Researcher: The target is the ribosomal protein S18 acetylase RimI from Cupriavidus.

Target sequence: MTAIAVPGIALRPVAATDEAFLARLYATTRDAEMLRTGWSETQRASFLAMQFNAQQRAYLAYPDAEFLLMLRHGDAIGRLYLQHNARALRVIDLSLLPEHQNQGIGGRVLAAVLALAGSTGQTVDLHVERHNRARMLYRRLGFRTVQDNGIYRRMVWDGPCSLAEGPAQA

Starting minibinder: MRIISFFRLPFYIEFSNDDDREAVIRFKDGKLHLKLYENGKPVFSLKAKNVTKDQLLSIFRLLYDFVFPDGGDYDFIFRR

Co-folded model of the target and the binder:
Amino acid sequence: MTAIAVPGIALRPVAATDEAFLARLYATTRDAEMLRTGWSETQRASFLAMQFNAQQRAYLAYPDAEFLLMLRHGDAIGRLYLQHNARALRVIDLSLLPEHQNQGIGGRVLAAVLALAGSTGQTVDLHVERHNRARMLYRRLGFRTVQDNGIYRRMVWDGPCSLAEGPAQA
Amino acid sequence: MRIISFFRLPFYIEFSNDDDREAVIRFKDGKLHLKLYENGKPVFSLKAKNVTKDQLLSIFRLLYDFVFPDGGDYDFIFRR
């Protein structure tokens, strides 16, 4: 059940007809990493196709998962994949096409996910690449790092912040 | 163990989630052999030479995502 509301952004379940968009979206999230491999264009294309299919199979195997397409003015702009369990929401993937990034959309969507989790007494967790700039956004929203394996950080939000570091009301 | 240490010495690394996916990397003298498996079947392989440290770091991240797409629990095997 999708209880997440973000002004100007529609969320709906992913359908089979969205696969081409999702493959394109995935490729955009990997552009910089793929170029840094030094692989040929053919090798990169082959790897991306294999990787997208493998990721899709892994995500579809998650129990109690919700796979949402993000739309703006009727156009697909990104995806939000969640896994629900009794005590936690996992953000499996939150990504946007490059032309829709840096407009606060990702932050507002994630804030709405946190609001939902807070209303049900749940935590939220995710994994972020160790040097990914999105880590700063997650910290501002109240996530803390609980595990770091040198490649990825697992970050957890435990509910609304109660620390005195807030505005004068702390 | 840091990636920088791996780059200067021959190494063998295996990422495995035990059931579904495995990535095997062998690296020596700037040459990389990579094999990926899903359910015991090969799904990708690559040989590259003159691989730099930055290229190797990017490759490691991509392979980690293949094996652990949700970033959950993982096995990390390093051998020399």
């Amino acid at each position: 059940m999708t209880a997440i509301a973000v002004p100007g952004i529609a969320l709906r379940p992913v359908a089979a007809t969205d696969e081409a968009f999702l493959a394109r979206l995935y490729a955009t999230t990997r552009d910089a990493e793929m170029l840094r491999t030094g692989w040929s264009e053919t090798q990169r294309a082959s790897f991306l196709a294999m990787q997208f299919n493998a990721q899709q199979r892994a995500y579809l195997a998650y129990p109690d998962a919700e796979f949402l397409l993000m739309l703006r003015h009727g156009d697909a702009i990104g995806r939000l994949y969640l896994q629900h369990n009794a005590r936690a929401l996992r953000v499996i993937d939150l990504s946007l096409l490059p032309e829709h990034q840096n407009q606060g959309i990702g932050g507002r969507v994630l804030a709405a996910v946190l609001a939902l989790a807070g209303s049900t007494g749940q935590t939220v967790d995710l994994h972020v690449e160790r040097h990914n700039r999105a880590r700063m956004l997650y910290r501002r929203l109240g996530f803390r790092t609980v595990q770091d394996n040198g490649i990825y950080r697992r970050m957890v939000w435990d509910g609304p912040c109660s620390l005195a570091e807030g505005p004068a009301q702390a | 163990m840091r990636i920088i240490s791996f780059f200067r010495l021959p190494f063998y690394i295996e990422f495995s989630n035990d059931d579904d996916r495995e990535a095997v990397i062998r690296f020596k003298d700037g040459k990389l052999h990579l094999k990926l498996y899903e359910n015991g079947k090969p799904v990708f392989s690559l040989k590259a030479k003159n691989v730099t440290k930055d290229q190797l770091l990017s490759i490691f991240r991509l392979l980690y995502d293949f094996v652990f797409p949700d970033g959950g629990d993982y096995d990390f095997i390093f051998r020399r």

Modeller: Every structure and binding outcome here comes from prediction, and nothing has been measured.

Researcher: What does F44Y/F66A do to the starting binder?

Modeller: It is predicted to weaken binding, so the start remains the running best. Originally, the binder's strand residue F44 lies against target S46, F47 and M50, while its helix residue F66 meets target M50 and A54. The variant has no reliable placement. Adding a hydroxyl or removing a ring could each disturb this largely nonpolar patch.

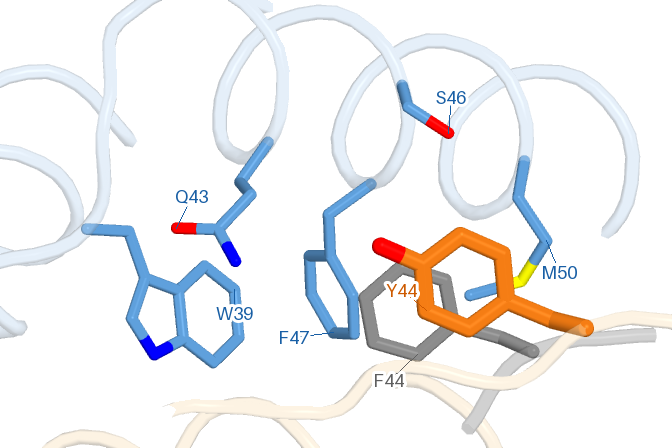
F44Y near target F47 and M50, with the old side chain gray, the new one orange and target residues blue. In every panel, a dashed line is a polar contact in that particular model; the text goes by what most predictions agree on, which may be fewer bonds.

Researcher: And Y64F/D65Y, in the binder's helix?

Modeller: Predicted binding strengthens greatly, making this the running best. F64 gives up a hydrogen bond to target N149 but still touches I151 and Y152. D65 had a salt bridge to target R30, yet sat near acidic E33 and E129. Y65 rests against R30, E129, I151 and Y152. Relieving that repulsion may help, though the replacements come together.

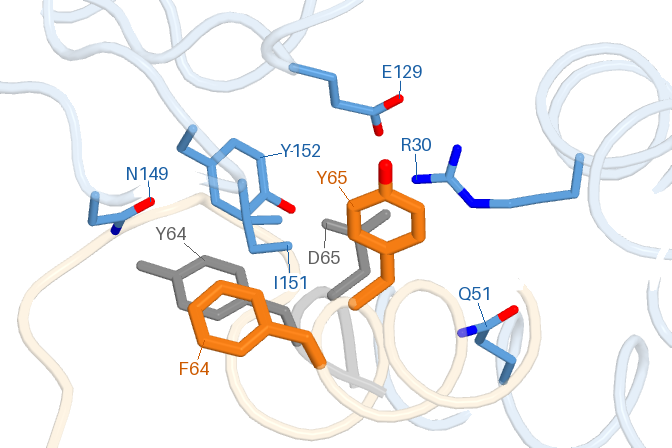
Y64F/D65Y with target R30, E129, I151 and Y152.

Researcher: What about L36M/R61Y?

Modeller: The pair is predicted to diminish binding and is dropped. On its strand, M36 keeps leucine's contacts with target F47 and M50. In the helix, Y61 trades arginine's salt bridge with target E33 for contact with I151, a plausible cost.

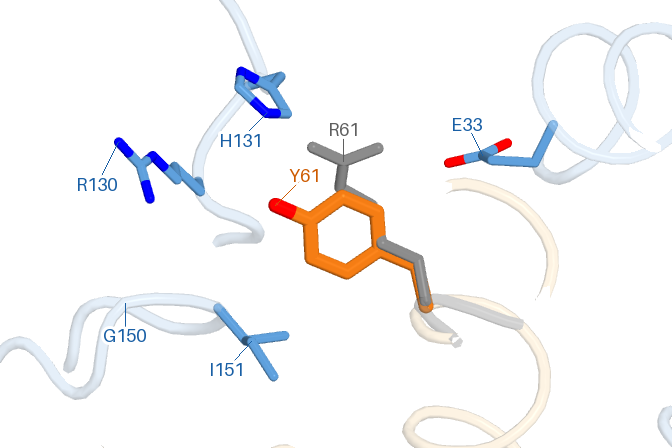
R61Y with target E33 and I151.

Researcher: How does R21S/E38D/F68H/D70E fare?

Modeller: It is predicted to weaken binding sharply, so the running best stands. On the strands, S21 loses arginine's hydrogen bond to the target A54 backbone, while D38 preserves a salt bridge to R57. In the loop after the helix, H68 loses a backbone hydrogen bond to target Y152, and E70 swaps a hydrogen bond to Y62 for a salt bridge to R90. The lost bonds may outweigh that gain.

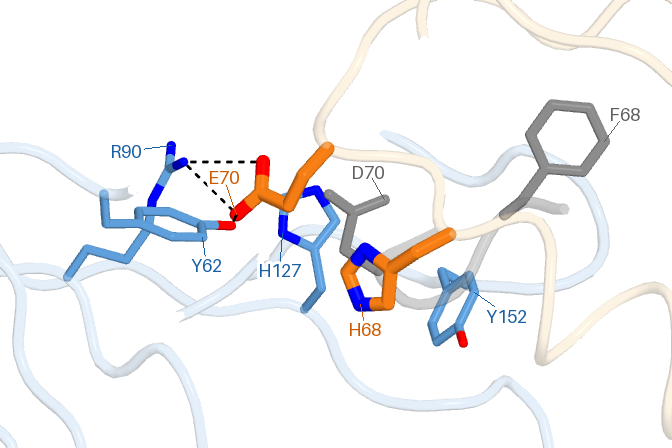
F68H/D70E with target Y62, R90 and Y152, the old binder laid onto the new pose.

Researcher: What happens with F7N, in a binder loop?

Modeller: It is predicted to boost binding and becomes the running best. Neither side chain touches the target consistently, and binder R21 loses its hold on target A54, so the contacts don't explain the gain.

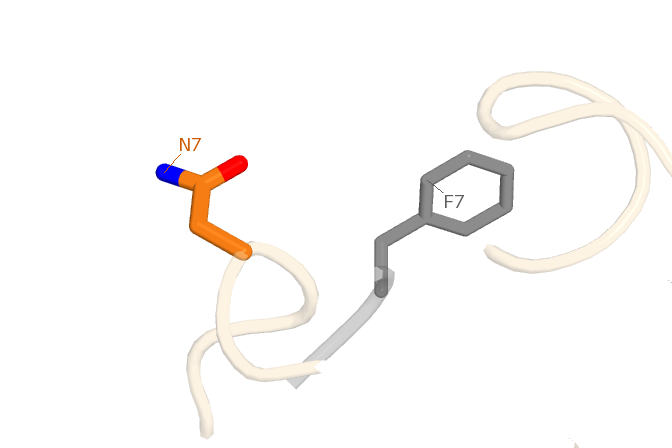
F7N, with the old binder laid onto the new pose and no target residue close enough to draw.

Researcher: And L62A/F64W/F66K/Y74R?

Modeller: Predicted binding weakens greatly, and the variant is discarded. Its position on the target is uncertain. Beforehand, helix residue L62 meets target E33, M34 and F47, F64 meets I151 and Y152, and F66 meets M50 and A54, while loop residue Y74 only grazes N149. Shrinking L62 or putting charge beside M50 could disrupt nonpolar packing, but neither is isolated.

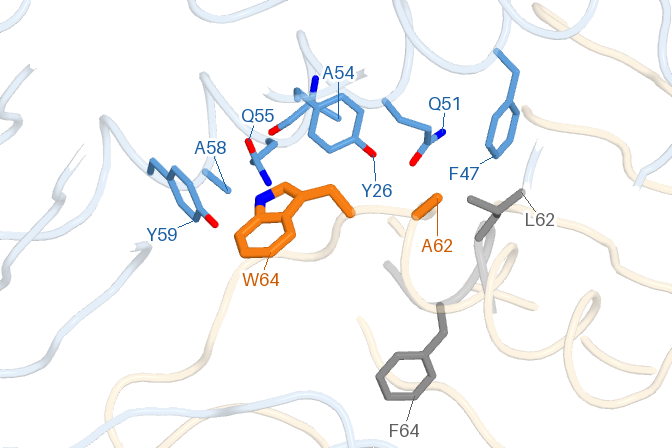
L62A/F64W with target residues including F47 and Q51.

Researcher: What comes of D19K/R61K/Y65I/F66W?

Modeller: This set is predicted to strengthen binding and is the new running best. K61 forms salt bridges with both target E33 and E129, despite nearby R30. I65 keeps only tyrosine's contact with target Y152, and W66 covers M50 and Q51 instead of M50 and A54. Loop residue K19 makes no lasting contact. The added charge pairing may contribute, but the credit is shared.

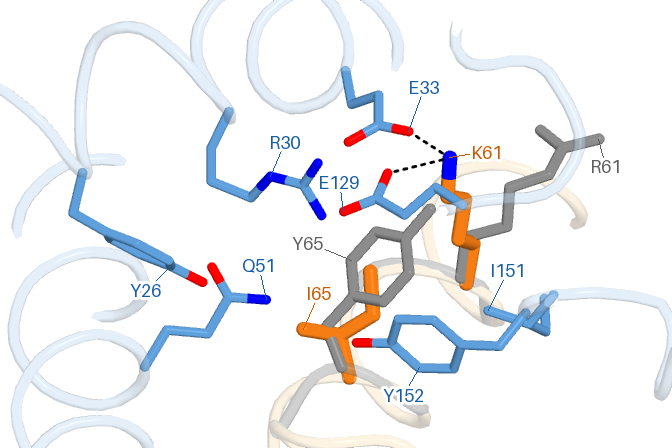
R61K/Y65I with target R30, E33, E129 and Y152.

Researcher: How about I59P/F64L, both in the helix?

Modeller: They are predicted to diminish binding severely and are not kept. P59 still touches target T37 and W39, while L64 holds I151 but loses Y152. Proline lacks the backbone hydrogen a helix needs, so distortion is a reasonable suspicion.

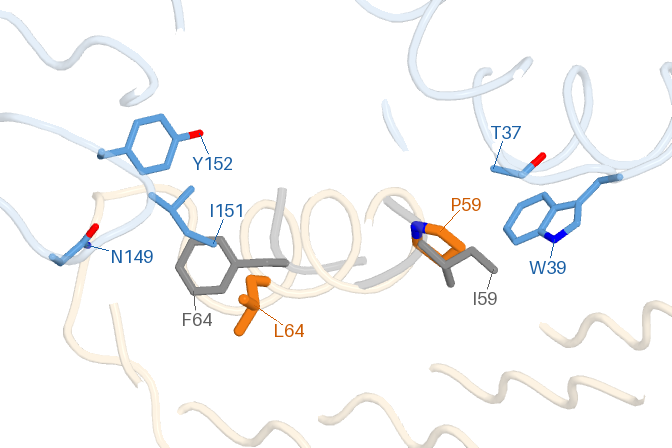
I59P/F64L with target T37, W39, I151 and Y152.

Researcher: And F44W/K61S/L63Y/F76Y?

Modeller: The variant is predicted to weaken binding, leaving the running best unchanged. W44 extends to target Q43 and S46, and helix residue Y63 adds W39 to its F47 contact. Strand residue 76 loses its faint touch on target N149 and I151. S61 keeps a hydrogen bond to E33 but no salt bridges, a loss the extra aromatic contact may not repay.

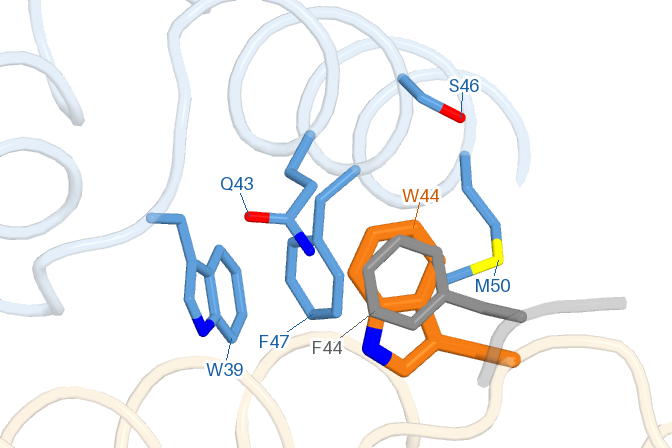
F44W with target W39, Q43, S46, F47 and M50.

Researcher: What does F64H do alone?

Modeller: Predicted binding is about the same, so F64 stays. Histidine retains target I151 and lets go of Y152, suggesting that this position's contact with Y152 is dispensable.

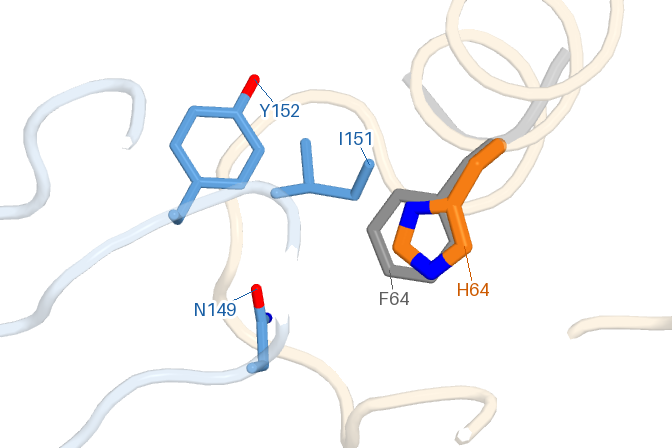
F64H with target N149, I151 and Y152.

Researcher: And K61R/I65L?

Modeller: They leave predicted binding essentially unchanged and aren't adopted. R61 preserves the salt bridges to target E33 and E129, and L65 still meets Y152 while adding R30. Both keep the chemistry of the residues they replace.

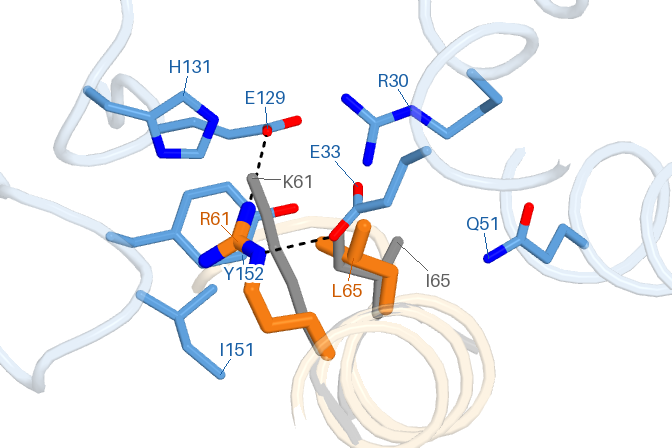
K61R/I65L with target R30, E33, E129 and Y152.

Researcher: What about S58I/G72E?

Modeller: This pair is predicted to boost binding and takes over as the running best. In the helix, serine only brushed target E33 and R36, whereas isoleucine settles against them, probably along their carbon chains. In the loop, glycine skimmed target H127, and glutamate forms a salt bridge to R90. Binder F78 also gains a backbone hydrogen bond with target N149. Either replacement could be responsible.

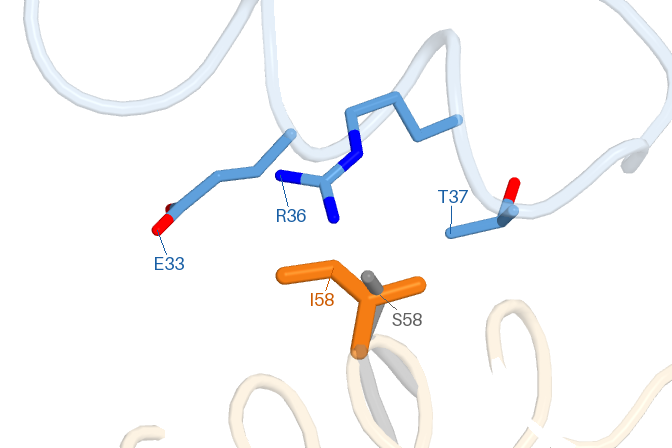
S58I with target E33, R36 and T37.

Researcher: Does A48K, on a binder strand, change anything?

Modeller: Predicted binding holds about level, so it isn't retained. Alanine had no stable contact, while lysine reaches target G38 and hydrogen-bonds to its backbone. A new bond need not bring a gain.

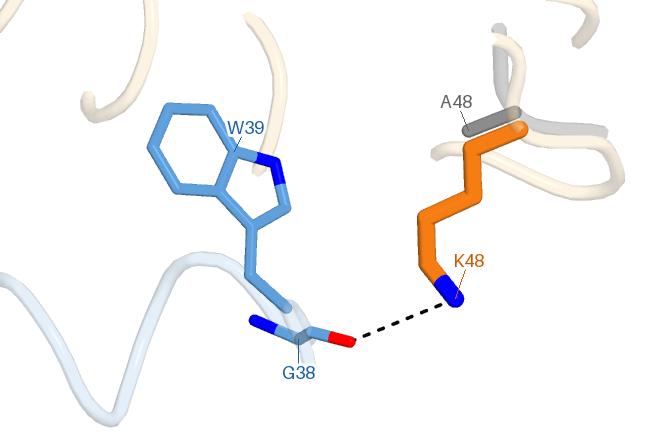
A48K with target G38 and W39.

Researcher: And the combination A48K/I59V?

Modeller: No real change in binding is predicted, and the running best stays. K48 again reaches target G38, and the smaller V59 keeps isoleucine's contacts with T37 and W39, so valine appears sufficient there.

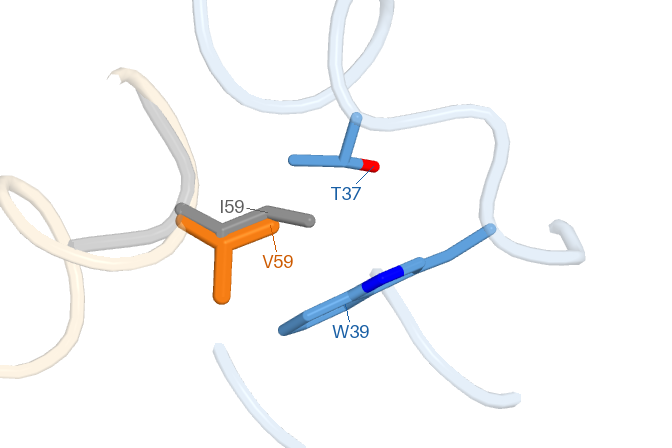
I59V with target T37 and W39.

Researcher: How does V24I/I65A/F68Y/F78I do?

Modeller: It is predicted to diminish binding greatly and is set aside. Strand position 24 stays out of contact. A65 scarcely reaches target Y152, and Y68 loses the backbone hydrogen bond to it. On another strand, I78 loses the backbone pairing with target N149 and the contacts with G150 and I151. Together these probably loosen the grip on that part of the target.

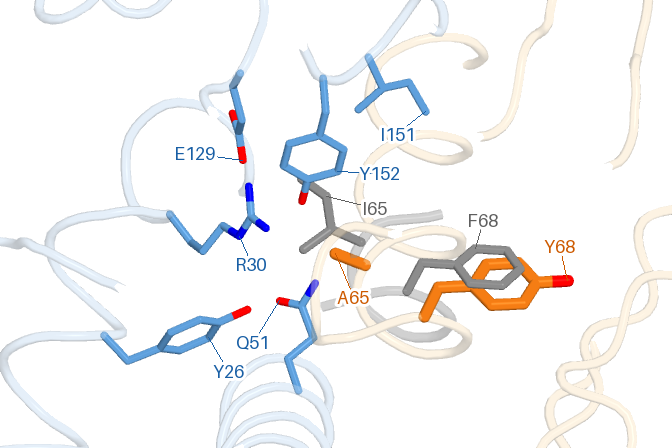
I65A/F68Y with target R30, Q51 and Y152.

Researcher: And Q55L/I59V/L62F/R80A?

Modeller: Predicted binding weakens steeply, with no trustworthy bound arrangement, so it is dropped. Leucine cannot reproduce helix residue Q55's hydrogen bond to the target T37 backbone, and phenylalanine may crowd the space L62 fills beside M34 and F47. V59 was tolerated earlier, and terminal R80 hardly touched target H131, making those less likely causes.

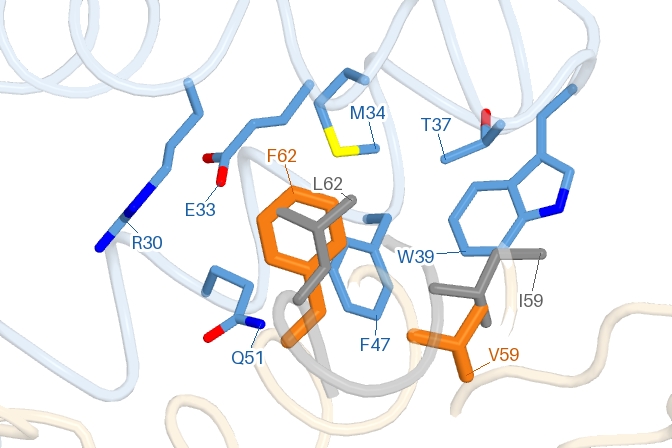
I59V/L62F with target M34, T37, W39 and F47.

Researcher: What does P69F do, in the loop after the helix?

Modeller: It is predicted to weaken binding greatly and isn't kept. Phenylalanine still meets target A54 and Q55, but the backbone hydrogen bond to Y152 disappears and the binder shifts, parting its L62 from target E33 and its F60 from I151. Proline's compact, rigid ring may set the loop's shape.

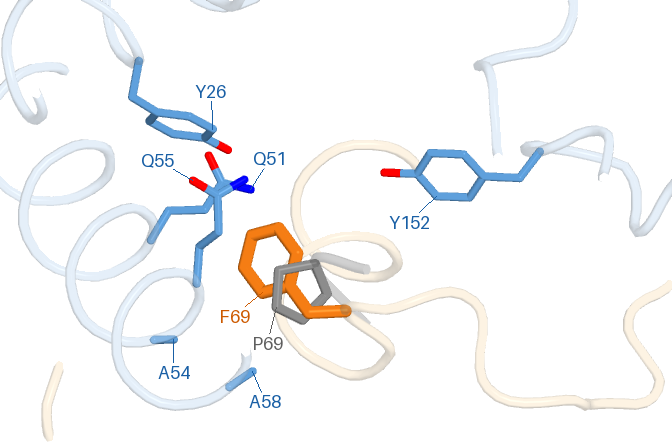
P69F with target A54, Q55 and Y152.

Researcher: Which design is best overall?

Modeller: The one carrying F7N/D19K/S58I/R61K/Y64F/D65I/F66W/G72E, predicted to bind far more strongly than the start, with a confidently modelled interface.

Final sequence: MRIISFNRLPFYIEFSNDKDREAVIRFKDGKLHLKLYENGKPVFSLKAKNVTKDQLLIIFKLLFIWVFPDGEDYDFIFRR

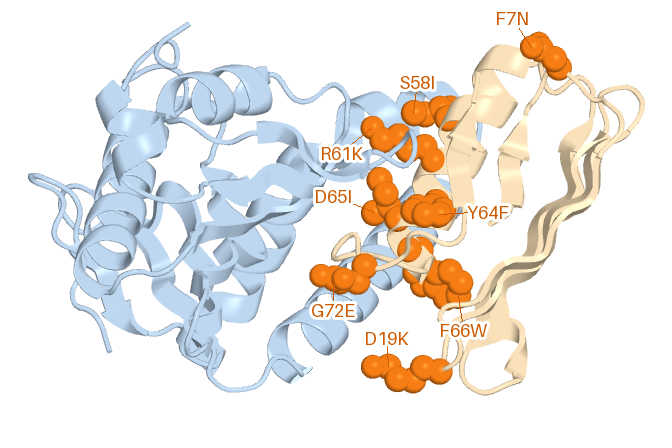
The final complex, with the target pale blue, the binder pale orange and side chains differing from the start as orange spheres.

Researcher: So what does this target want from a binder?

Modeller: The predictions favor nonpolar cover over target M34, W39, F47 and M50, supplied by binder F44, isoleucine or valine at 59, L62, L63 and W66. They favor lysine or arginine at binder 61 for target E33 and E129, and isoleucine or leucine at 65 against Y152, with F64 beside I151. Binder I58 against target R36 and E72 pairing with R90 are favored as a pair. Binder P69 is worth keeping, as probably are F68 and F78, whose backbones bond to target Y152 and N149.

The clearest thing to avoid is phenylalanine at 69. From combined replacements only, the predictions also disfavor proline at 59, losing the positive charge at 61, resizing L62, aspartate or alanine at 65, and alanine or lysine at 66.